Student: Which surface of the target does the binder cover? I know that the target is a MaoC family dehydratase from bacteria, and that the binder is a nanobody of 112 residues.
The target sequence: MGTYEDGLKMIGAKSEVRFSESEINWPMIKYYCALVEDANPSYWDGDFARERWGSIIAPPGMLQVWMSRIQWKPGGITPAASLADSIPLPGDTLINVSTEAEFLRPMRIGDQLNVVDEIAAISPEKTTRLGTGHFVTTVATYRNQRGEVVARNTNQLFRFTKNQPSSDGAAGKEA
The starting binder: EVQLVESGGGLVQAGGSLRLSCVASGIDVSKEFLAWYRQPPGNERDWVATIFRELTFYADSVKGRFTVSRDNAKNTLYLQMNSLEPEDTATYYCWDARYDIWGQGTLVTVSS

Structure prediction before any mutation:
């Protein structure tokens, strides 16, 4: 796939801008809030929300609801690949290890969100119980149609080669 | 290197029209989230309009008067400003979301 040195050249690389499939809308907010039983008037009461925020807002937890891709469309399924998948590093497996979310501004009815992902850091080689590889840090910046940052997700991923089964039975086992 | 260069500003009478240009290099404007902002004298920078592919969005204060567009062959973003009012006086900037890069701005002055 590539070397560690090849991967380092990707630090600072940014994805193309991806827009959400739909605008933020009240029907989806209501269904989500009913599912999780969130009674906050910012999500339910138009007069309260208008006075407080200028409009009904969406709960922060719905960020990925808006940013989810519609996978099937007429013509079939479109494969999705992340920026982190494209990094030329050793290893054939990529997993998400942790996510830290920062919410900066309300998401409002009528907003159309977008995201840009960036490769922020790549660790030297590390050995873990899963295998040997590199930690990759990405930062996804989410904006509304005005260009205002509404959220950031900092993700740590691990790109590695899975431990191989061996004749002594040690490979592929948890340590 | 990504660069954005605005032009087309100047002095115009209220009710007049002006078209601003933002020439991009290092990016393909057809694929970018691009926006116009403006900074009135002594005030903060305000959002004006956004274009991404076929989508356009406008601040309430400019809807119906301003139109954002682009010419992909010239790699250029435009802001057509009609029915200009004195409160439209500002330095106008273009901005690219992917790189978080601003142009240097072009001054528009609308006289009564």

Tutor: It covers a patch built mostly of loops, with a few strand residues among them. One stretch runs from Lys14 to Phe19, and another from Asn144 to Gly147; Gln112, Asn114, Val116 and Arg143 lie on strands nearby. So the patch offers greasy spots at Val17 and Phe19, positive charge at Lys14 and Arg143, and exposed backbone. The binder's Phe33, Phe52 and Phe57 cover the greasy and neighbouring polar parts, while Trp95 and Arg98 reach Arg143 and the Lys14 loop. Binder residues are counted straight along the chain, not by an antibody scheme. Everything here, shapes and binding alike, is computed; nothing has been measured in a laboratory.

Student: The first trial takes binder Asp100, in CDR3, to Asn. How does it compare with the start?

Tutor: Asp100 to Asn is expected to reduce affinity, so the start remains the best design so far. Asp100 makes only marginal contact with the target's Arg143, and with Asn100 the model settles on no reliable placement. A likely reason is charge: Asn is neutral, so a negative group near a positive arginine is lost.

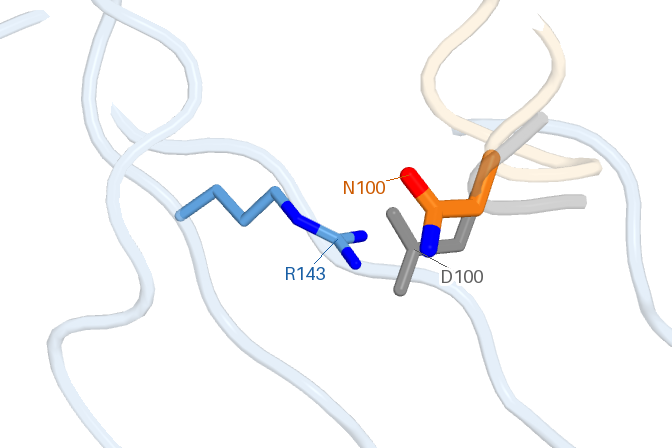
Binder Asp100 to Asn near target Arg143, with the old side chain in gray, the new one in orange and the target in blue. Here and below, any dashes link polar atoms that lie close in one sampled model; only those that persist from model to model count as bonds in the text.

Student: Next door in CDR3, what does Tyr99 to Phe do?

Tutor: With Tyr99 to Phe, predicted affinity stays about level, and the change is not carried forward. Tyr99 lies against the target's Lys14, and Phe99 does the same. The ring is kept and only the hydroxyl goes, which suggests that the hydroxyl contributes little here.

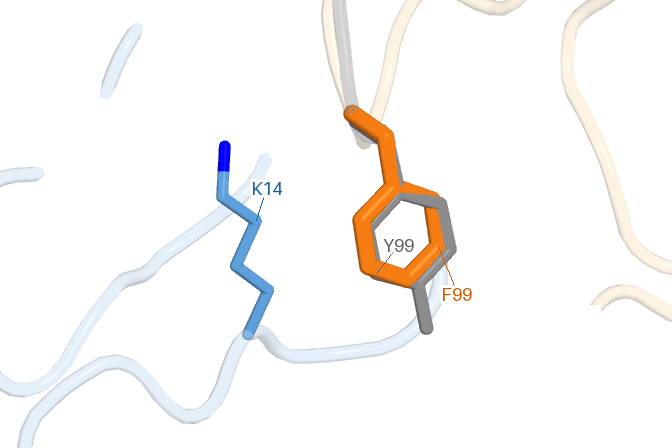
Binder Tyr99 to Phe beside target Lys14.

Student: Now CDR1, with Phe33 to Met. What does the model say?

Tutor: Phe33 to Met is predicted to boost binding by a large margin, and it becomes part of the best design so far. Phe33 covers the target's Val17, Phe19, Asn114, Gln145 and Gly147. Met33 keeps all of these except Gly147, and elsewhere Tyr99 loosens its hold on Lys14. The gain therefore doesn't come from more contacts. Perhaps a flexible, greasy chain suits this mixed surface better than a rigid ring.

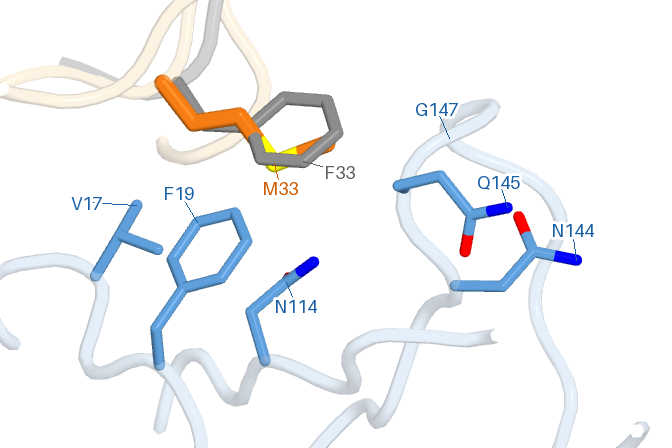
Binder Phe33 to Met, with target Val17, Phe19, Asn114, Asn144, Gln145 and Gly147.

Student: With Met33 in place, the next trial is in CDR2: Leu55 to Tyr. How does that go?

Tutor: Leu55 to Tyr makes the design much less likely to bind, by the model, so Leu55 stays. Leu55 rests on the target's Phe19, whereas Tyr55 finds no lasting contact there. The probable cost is that greasy contact, with nothing gained in exchange.

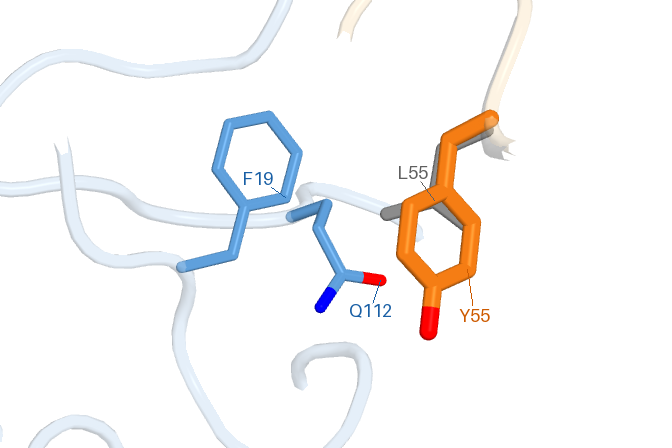
Binder Leu55 to Tyr near target Phe19 and Gln112.

Student: Back at position 99, what happens with Tyr99 to Arg?

Tutor: Predicted affinity decreases with Tyr99 to Arg, and the change is dropped. In the best design so far Tyr99 only brushes Lys14, and Arg99 has no stable contact at all. Around it, Trp47 gains Gln145 and Arg98 bonds to the backbone of Ser15, but Met33 loses Asn114, and both Trp95 and the backbone of Ala97 let go of Arg143. Like charges offer one explanation: Arg99 and the target's Lys14 are both positive.

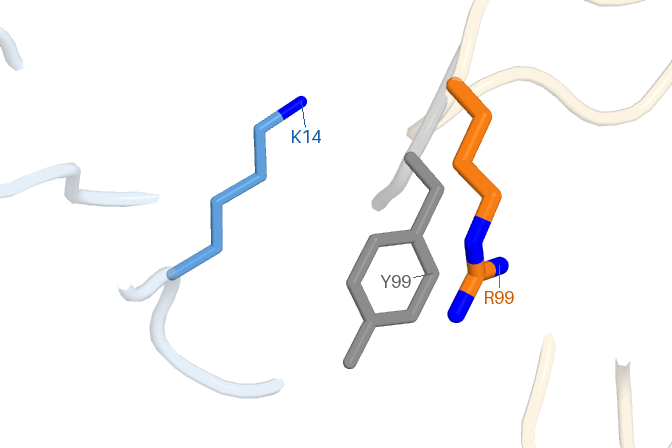
Binder Tyr99 to Arg near target Lys14.

Student: And if the side chain is removed, with Tyr99 to Gly?

Tutor: Tyr99 to Gly is predicted to diminish binding severely, and Tyr99 stays. The direct contact hardly differs, since Tyr99 and Gly99 both touch Lys14 only lightly. The neighbours change more: Arg98 gains Val17, while Met33 loses Asn114 and Trp95 loses Arg143. Glycine has no side chain and is very flexible, so the loop may be held less well.

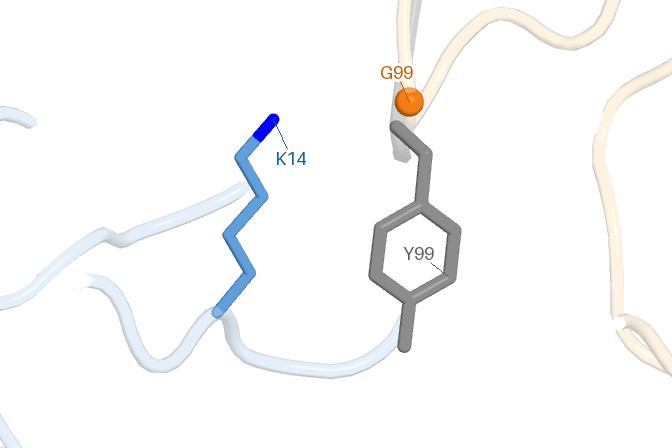
Binder Tyr99 to Gly near target Lys14.

Student: Two residues earlier in CDR3, what about Ala97 to Ser?

Tutor: Ala97 to Ser is expected to enhance affinity, and it joins Met33 in the best design so far. Ala97 has a backbone hydrogen bond to the target's Arg143. Ser97 gives that up for light touches on Val17 and Arg143, and Tyr99 settles against Lys14 again. That recovered contact may help, but these contacts don't clearly account for the gain.

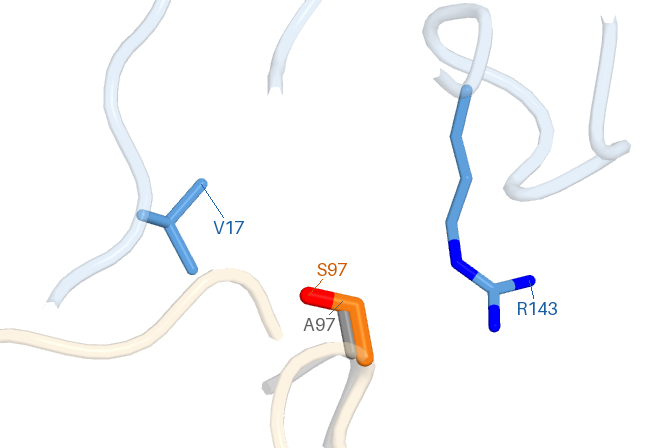
Binder Ala97 to Ser near target Val17 and Arg143.

Student: Phe57 is in CDR2. What comes of Phe57 to Trp?

Tutor: By the model, Phe57 to Trp is far less likely to bind, so Phe57 is retained. Phe57 covers the target's Phe19, Gln112 and Gln145. Trp57 keeps the two glutamines and adds a hydrogen bond to the backbone of Gly110, but loses Phe19, and the whole binder shifts. Met33 and Phe52 pick up Gln112 and Leu55 reaches Glu23, yet Met33 loses Val17 and Asn114, and Phe52 loses Val17. The larger ring system is probably too bulky for this spot.

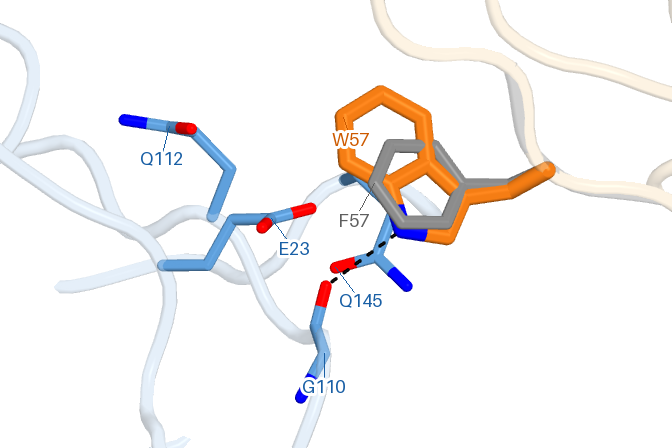
Binder Phe57 to Trp, with the old binder laid onto the new pose and target Glu23, Gly110, Gln112 and Gln145 drawn.

Student: Leu55 to Tyr is then tried once more, now with Ser97 present. What is the result?

Tutor: This time predicted affinity increases with Leu55 to Tyr, and the best design so far now carries Met33, Ser97 and Tyr55. Leu55 rests on the target's Phe19, and here Tyr55 does too, ring against ring. The earlier trial had Ala97 and no such contact. Why Ser97 should make the difference, the contacts don't show; the lesson is that a change can depend on its background.

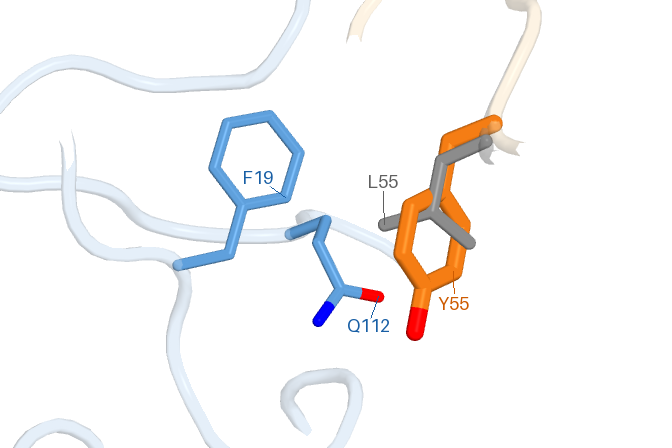
Binder Leu55 to Tyr, in the design with Ser97, near target Phe19 and Gln112.

Student: What if CDR1 goes back, Met33 to Phe?

Tutor: Met33 to Phe is predicted to weaken binding greatly, and Met33 stays. Met33 covers Val17, Phe19, Asn114 and Gln145 of the target; Phe33 covers the same four and regains Gly147. More contact goes with a poorer prediction, which again suggests that the rigid ring fits less comfortably than the flexible chain.

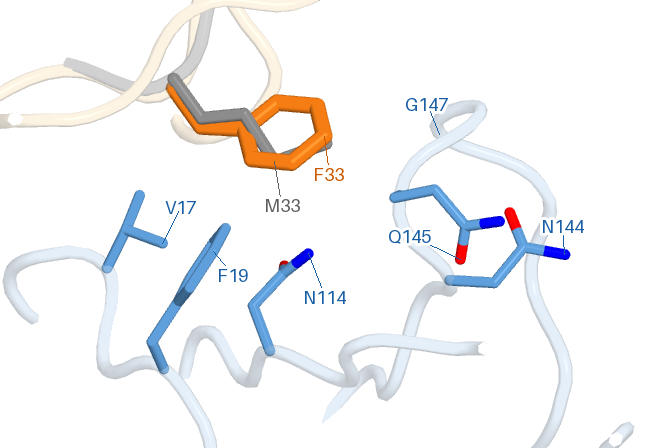
Binder Met33 to Phe, with target Val17, Phe19, Asn114, Asn144, Gln145 and Gly147.

Student: Position 100 returns with Asp100 to Glu. Does the longer acid matter?

Tutor: Asp100 to Glu leaves predicted affinity roughly unchanged, and Asp100 is kept. Asp100 just grazes the target's Arg143, while Glu100 forms a salt bridge with it. Both side chains are negative, so the charge seems to matter more here than a closer pairing, which brings no visible benefit.

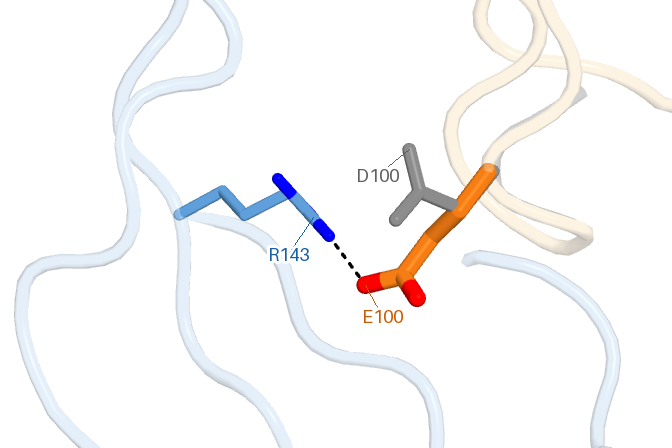
Binder Asp100 to Glu near target Arg143.

Student: Trp95 opens CDR3. What does Trp95 to Lys do?

Tutor: Trp95 to Lys is expected to reduce affinity, and Trp95 remains. The tryptophan lies over the target's Arg143 and Gly147; Lys95 holds on to neither. Arg98 gains Val17, but Met33 loses Asn114. Swapping a broad aromatic surface for a positive charge near a positive arginine is a plausible cause.

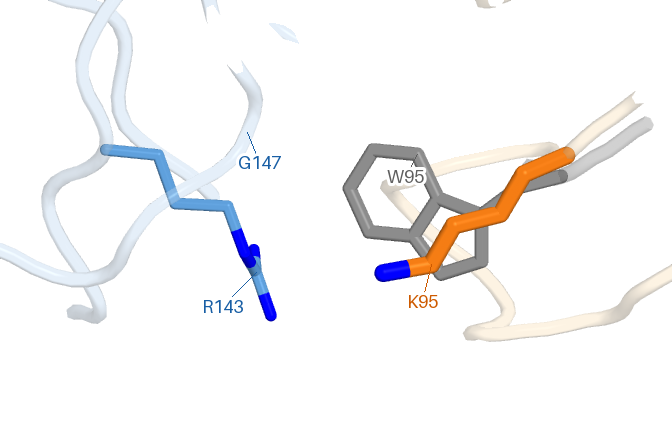
Binder Trp95 to Lys near target Arg143 and Gly147.

Student: Arg98 is also in CDR3. How does Arg98 to Tyr fare?

Tutor: Predicted affinity drops sharply with Arg98 to Tyr, so Arg98 is kept. Arg98 is a major anchor: its backbone bonds to Lys14, its side chain bonds to the backbone of Ser15, and it lies along Lys14, Ser15, Glu16 and Val116. Tyr98 leaves all of that and rests on Arg143 instead. Nearby, Met33 gains Gly147, Trp47 gains Gln145 and Ser97 bonds to Arg143, but Met33 loses Val17 and Phe19, and Trp95 loses Arg143. Tyrosine lacks arginine's length and positive charge, which probably explains the loss.

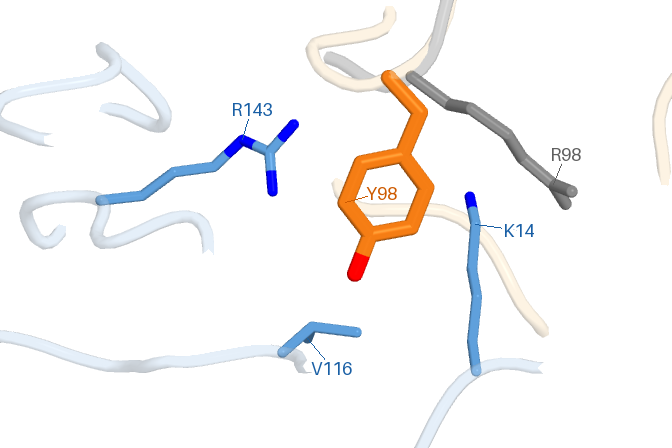
Binder Arg98 to Tyr, with the old binder laid onto the new pose and target Lys14, Val116 and Arg143 drawn.

Student: What about an acid in CDR2, Phe57 to Glu?

Tutor: Phe57 to Glu is less likely to bind, by the model, and is not adopted. Phe57's cover over the target's Phe19, Gln112 and Gln145 shrinks to a faint touch on Gln145. Tyr55 moves onto both glutamines, without making up for it. A charged side chain is presumably a poor substitute for a greasy ring beside Phe19.

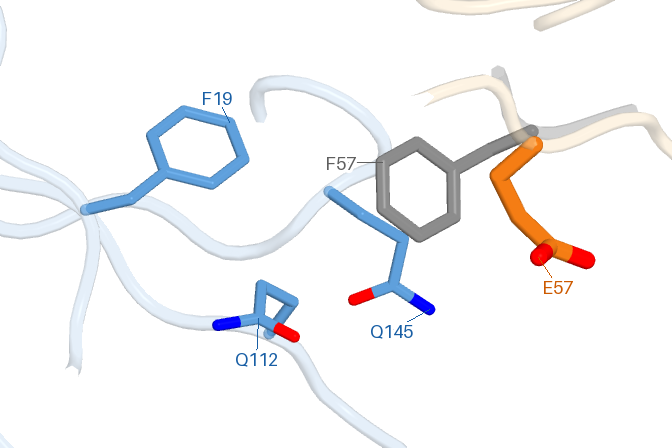
Binder Phe57 to Glu near target Phe19, Gln112 and Gln145.

Student: And Arg98 to His?

Tutor: Arg98 to His is predicted to diminish binding by a wide margin, and Arg98 stays. The arginine's bonds and contacts along Lys14, Ser15, Glu16 and Val116 have no dependable replacement, because the model can't place His98 with confidence. Histidine is shorter and often uncharged, so it likely can't do arginine's job.

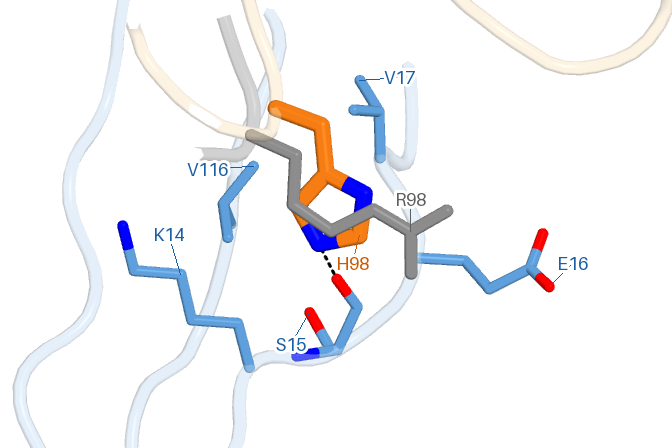
Binder Arg98 to His near target Lys14, Ser15, Glu16, Val17 and Val116.

Student: At position 97, does Ser97 to Thr alter anything?

Tutor: Ser97 to Thr is expected to make little difference to affinity, and Ser97 is kept. Ser97 lightly touches the target's Val17 and Arg143; Thr97 lightly touches Arg143 and Gly147. Trp47 gains Gln145 and Arg98 gains Val17, while Trp95 loses Arg143. Both residues are small and carry a hydroxyl, which fits the similar result.

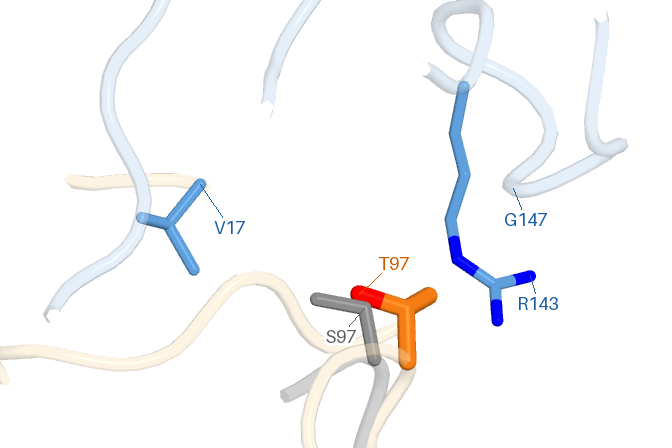
Binder Ser97 to Thr near target Val17, Arg143 and Gly147.

Student: Phe57 to Gln is neutral but polar. How does it do?

Tutor: Phe57 to Gln makes binding much weaker in the prediction, and Phe57 remains. Gln57 gains a hydrogen bond to the target's Gln145 and still lies against it, but loses Phe19 and Gln112; Tyr55 picks up Gln112. One new polar bond apparently doesn't repay the lost greasy cover. Why Gln does worse than Glu, the contacts don't say.

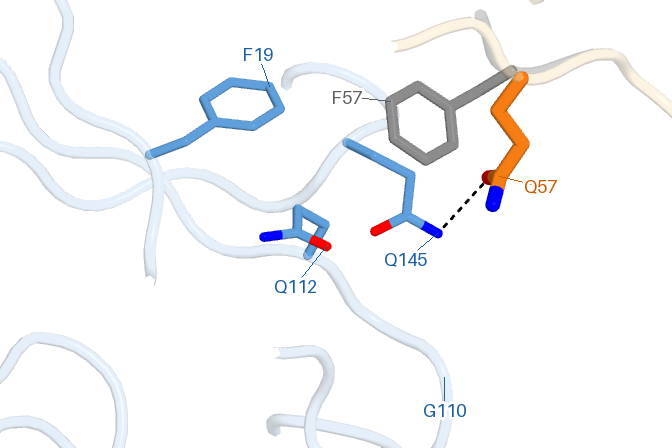
Binder Phe57 to Gln near target Phe19, Gly110, Gln112 and Gln145.

Student: And Met33 to Tyr, in CDR1?

Tutor: Met33 to Tyr is predicted to reduce affinity heavily, and Met33 is retained. Met33's contacts with Val17, Phe19, Asn114 and Gln145 give way to an arrangement the model isn't sure of. Tyrosine brings back a rigid ring and adds a polar group, and neither seems welcome here.

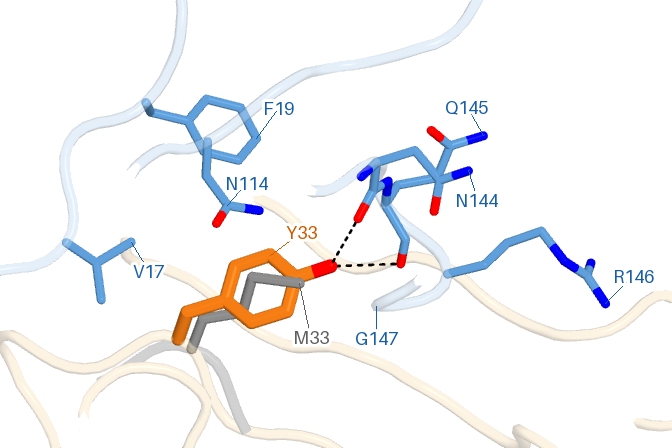
Binder Met33 to Tyr, with target Val17, Phe19, Asn114, Asn144, Gln145, Arg146 and Gly147.

Student: So which design comes out on top?

Tutor: The one with three changes from the start: Phe33 to Met, Ala97 to Ser and Leu55 to Tyr. Its predicted affinity is far above the start's, and the model is confident of its interface.
The final binder: EVQLVESGGGLVQAGGSLRLSCVASGIDVSKEMLAWYRQPPGNERDWVATIFREYTFYADSVKGRFTVSRDNAKNTLYLQMNSLEPEDTATYYCWDSRYDIWGQGTLVTVSS

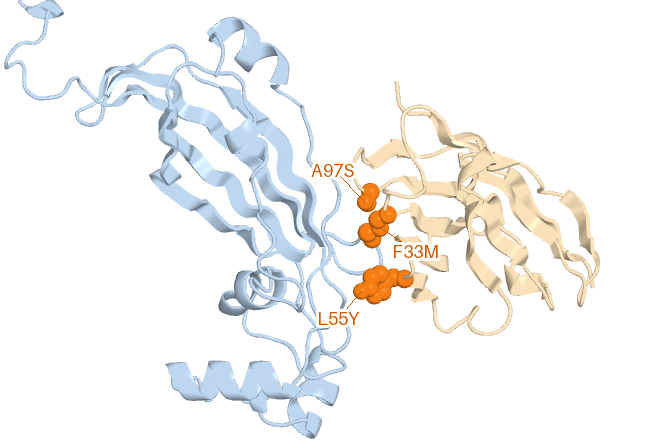
The whole final complex, with the target in pale blue, the binder in pale orange and the side chains that differ from the start as orange spheres.

Student: What does this target want from a binder, then?

Tutor: The predictions favor a flexible, greasy side chain at 33, over Val17 and Phe19; Phe and Tyr both do far worse there. Position 57 wants phenylalanine itself, since Trp, Glu and Gln all lose ground. Position 98 needs arginine to hold the Lys14 to Glu16 loop, and neither Tyr nor His replaces it. At 95, keep the broad aromatic: lysine, the only alternative tried, does worse.

At 99, an aromatic ring suits Lys14, while Arg and Gly cost affinity. At 100, keep a negative charge near Arg143; Asp and Glu are about equal, and Asn is worse. A small hydroxyl residue serves at 97, where Ser is predicted to beat Ala and Thr matches Ser. Tyr at 55 is favored only alongside Ser97, so that advice carries a condition.

Tyr37, Trp47, Thr50 and Phe52 also hold the modelled interface, through Arg146, Gln145, Val17 and Phe19, but they were never varied, so their best side chains remain open. Above all, avoid placing positive charge at 95 or 99, or polar groups at 57, and don't judge a change by its number of contacts alone.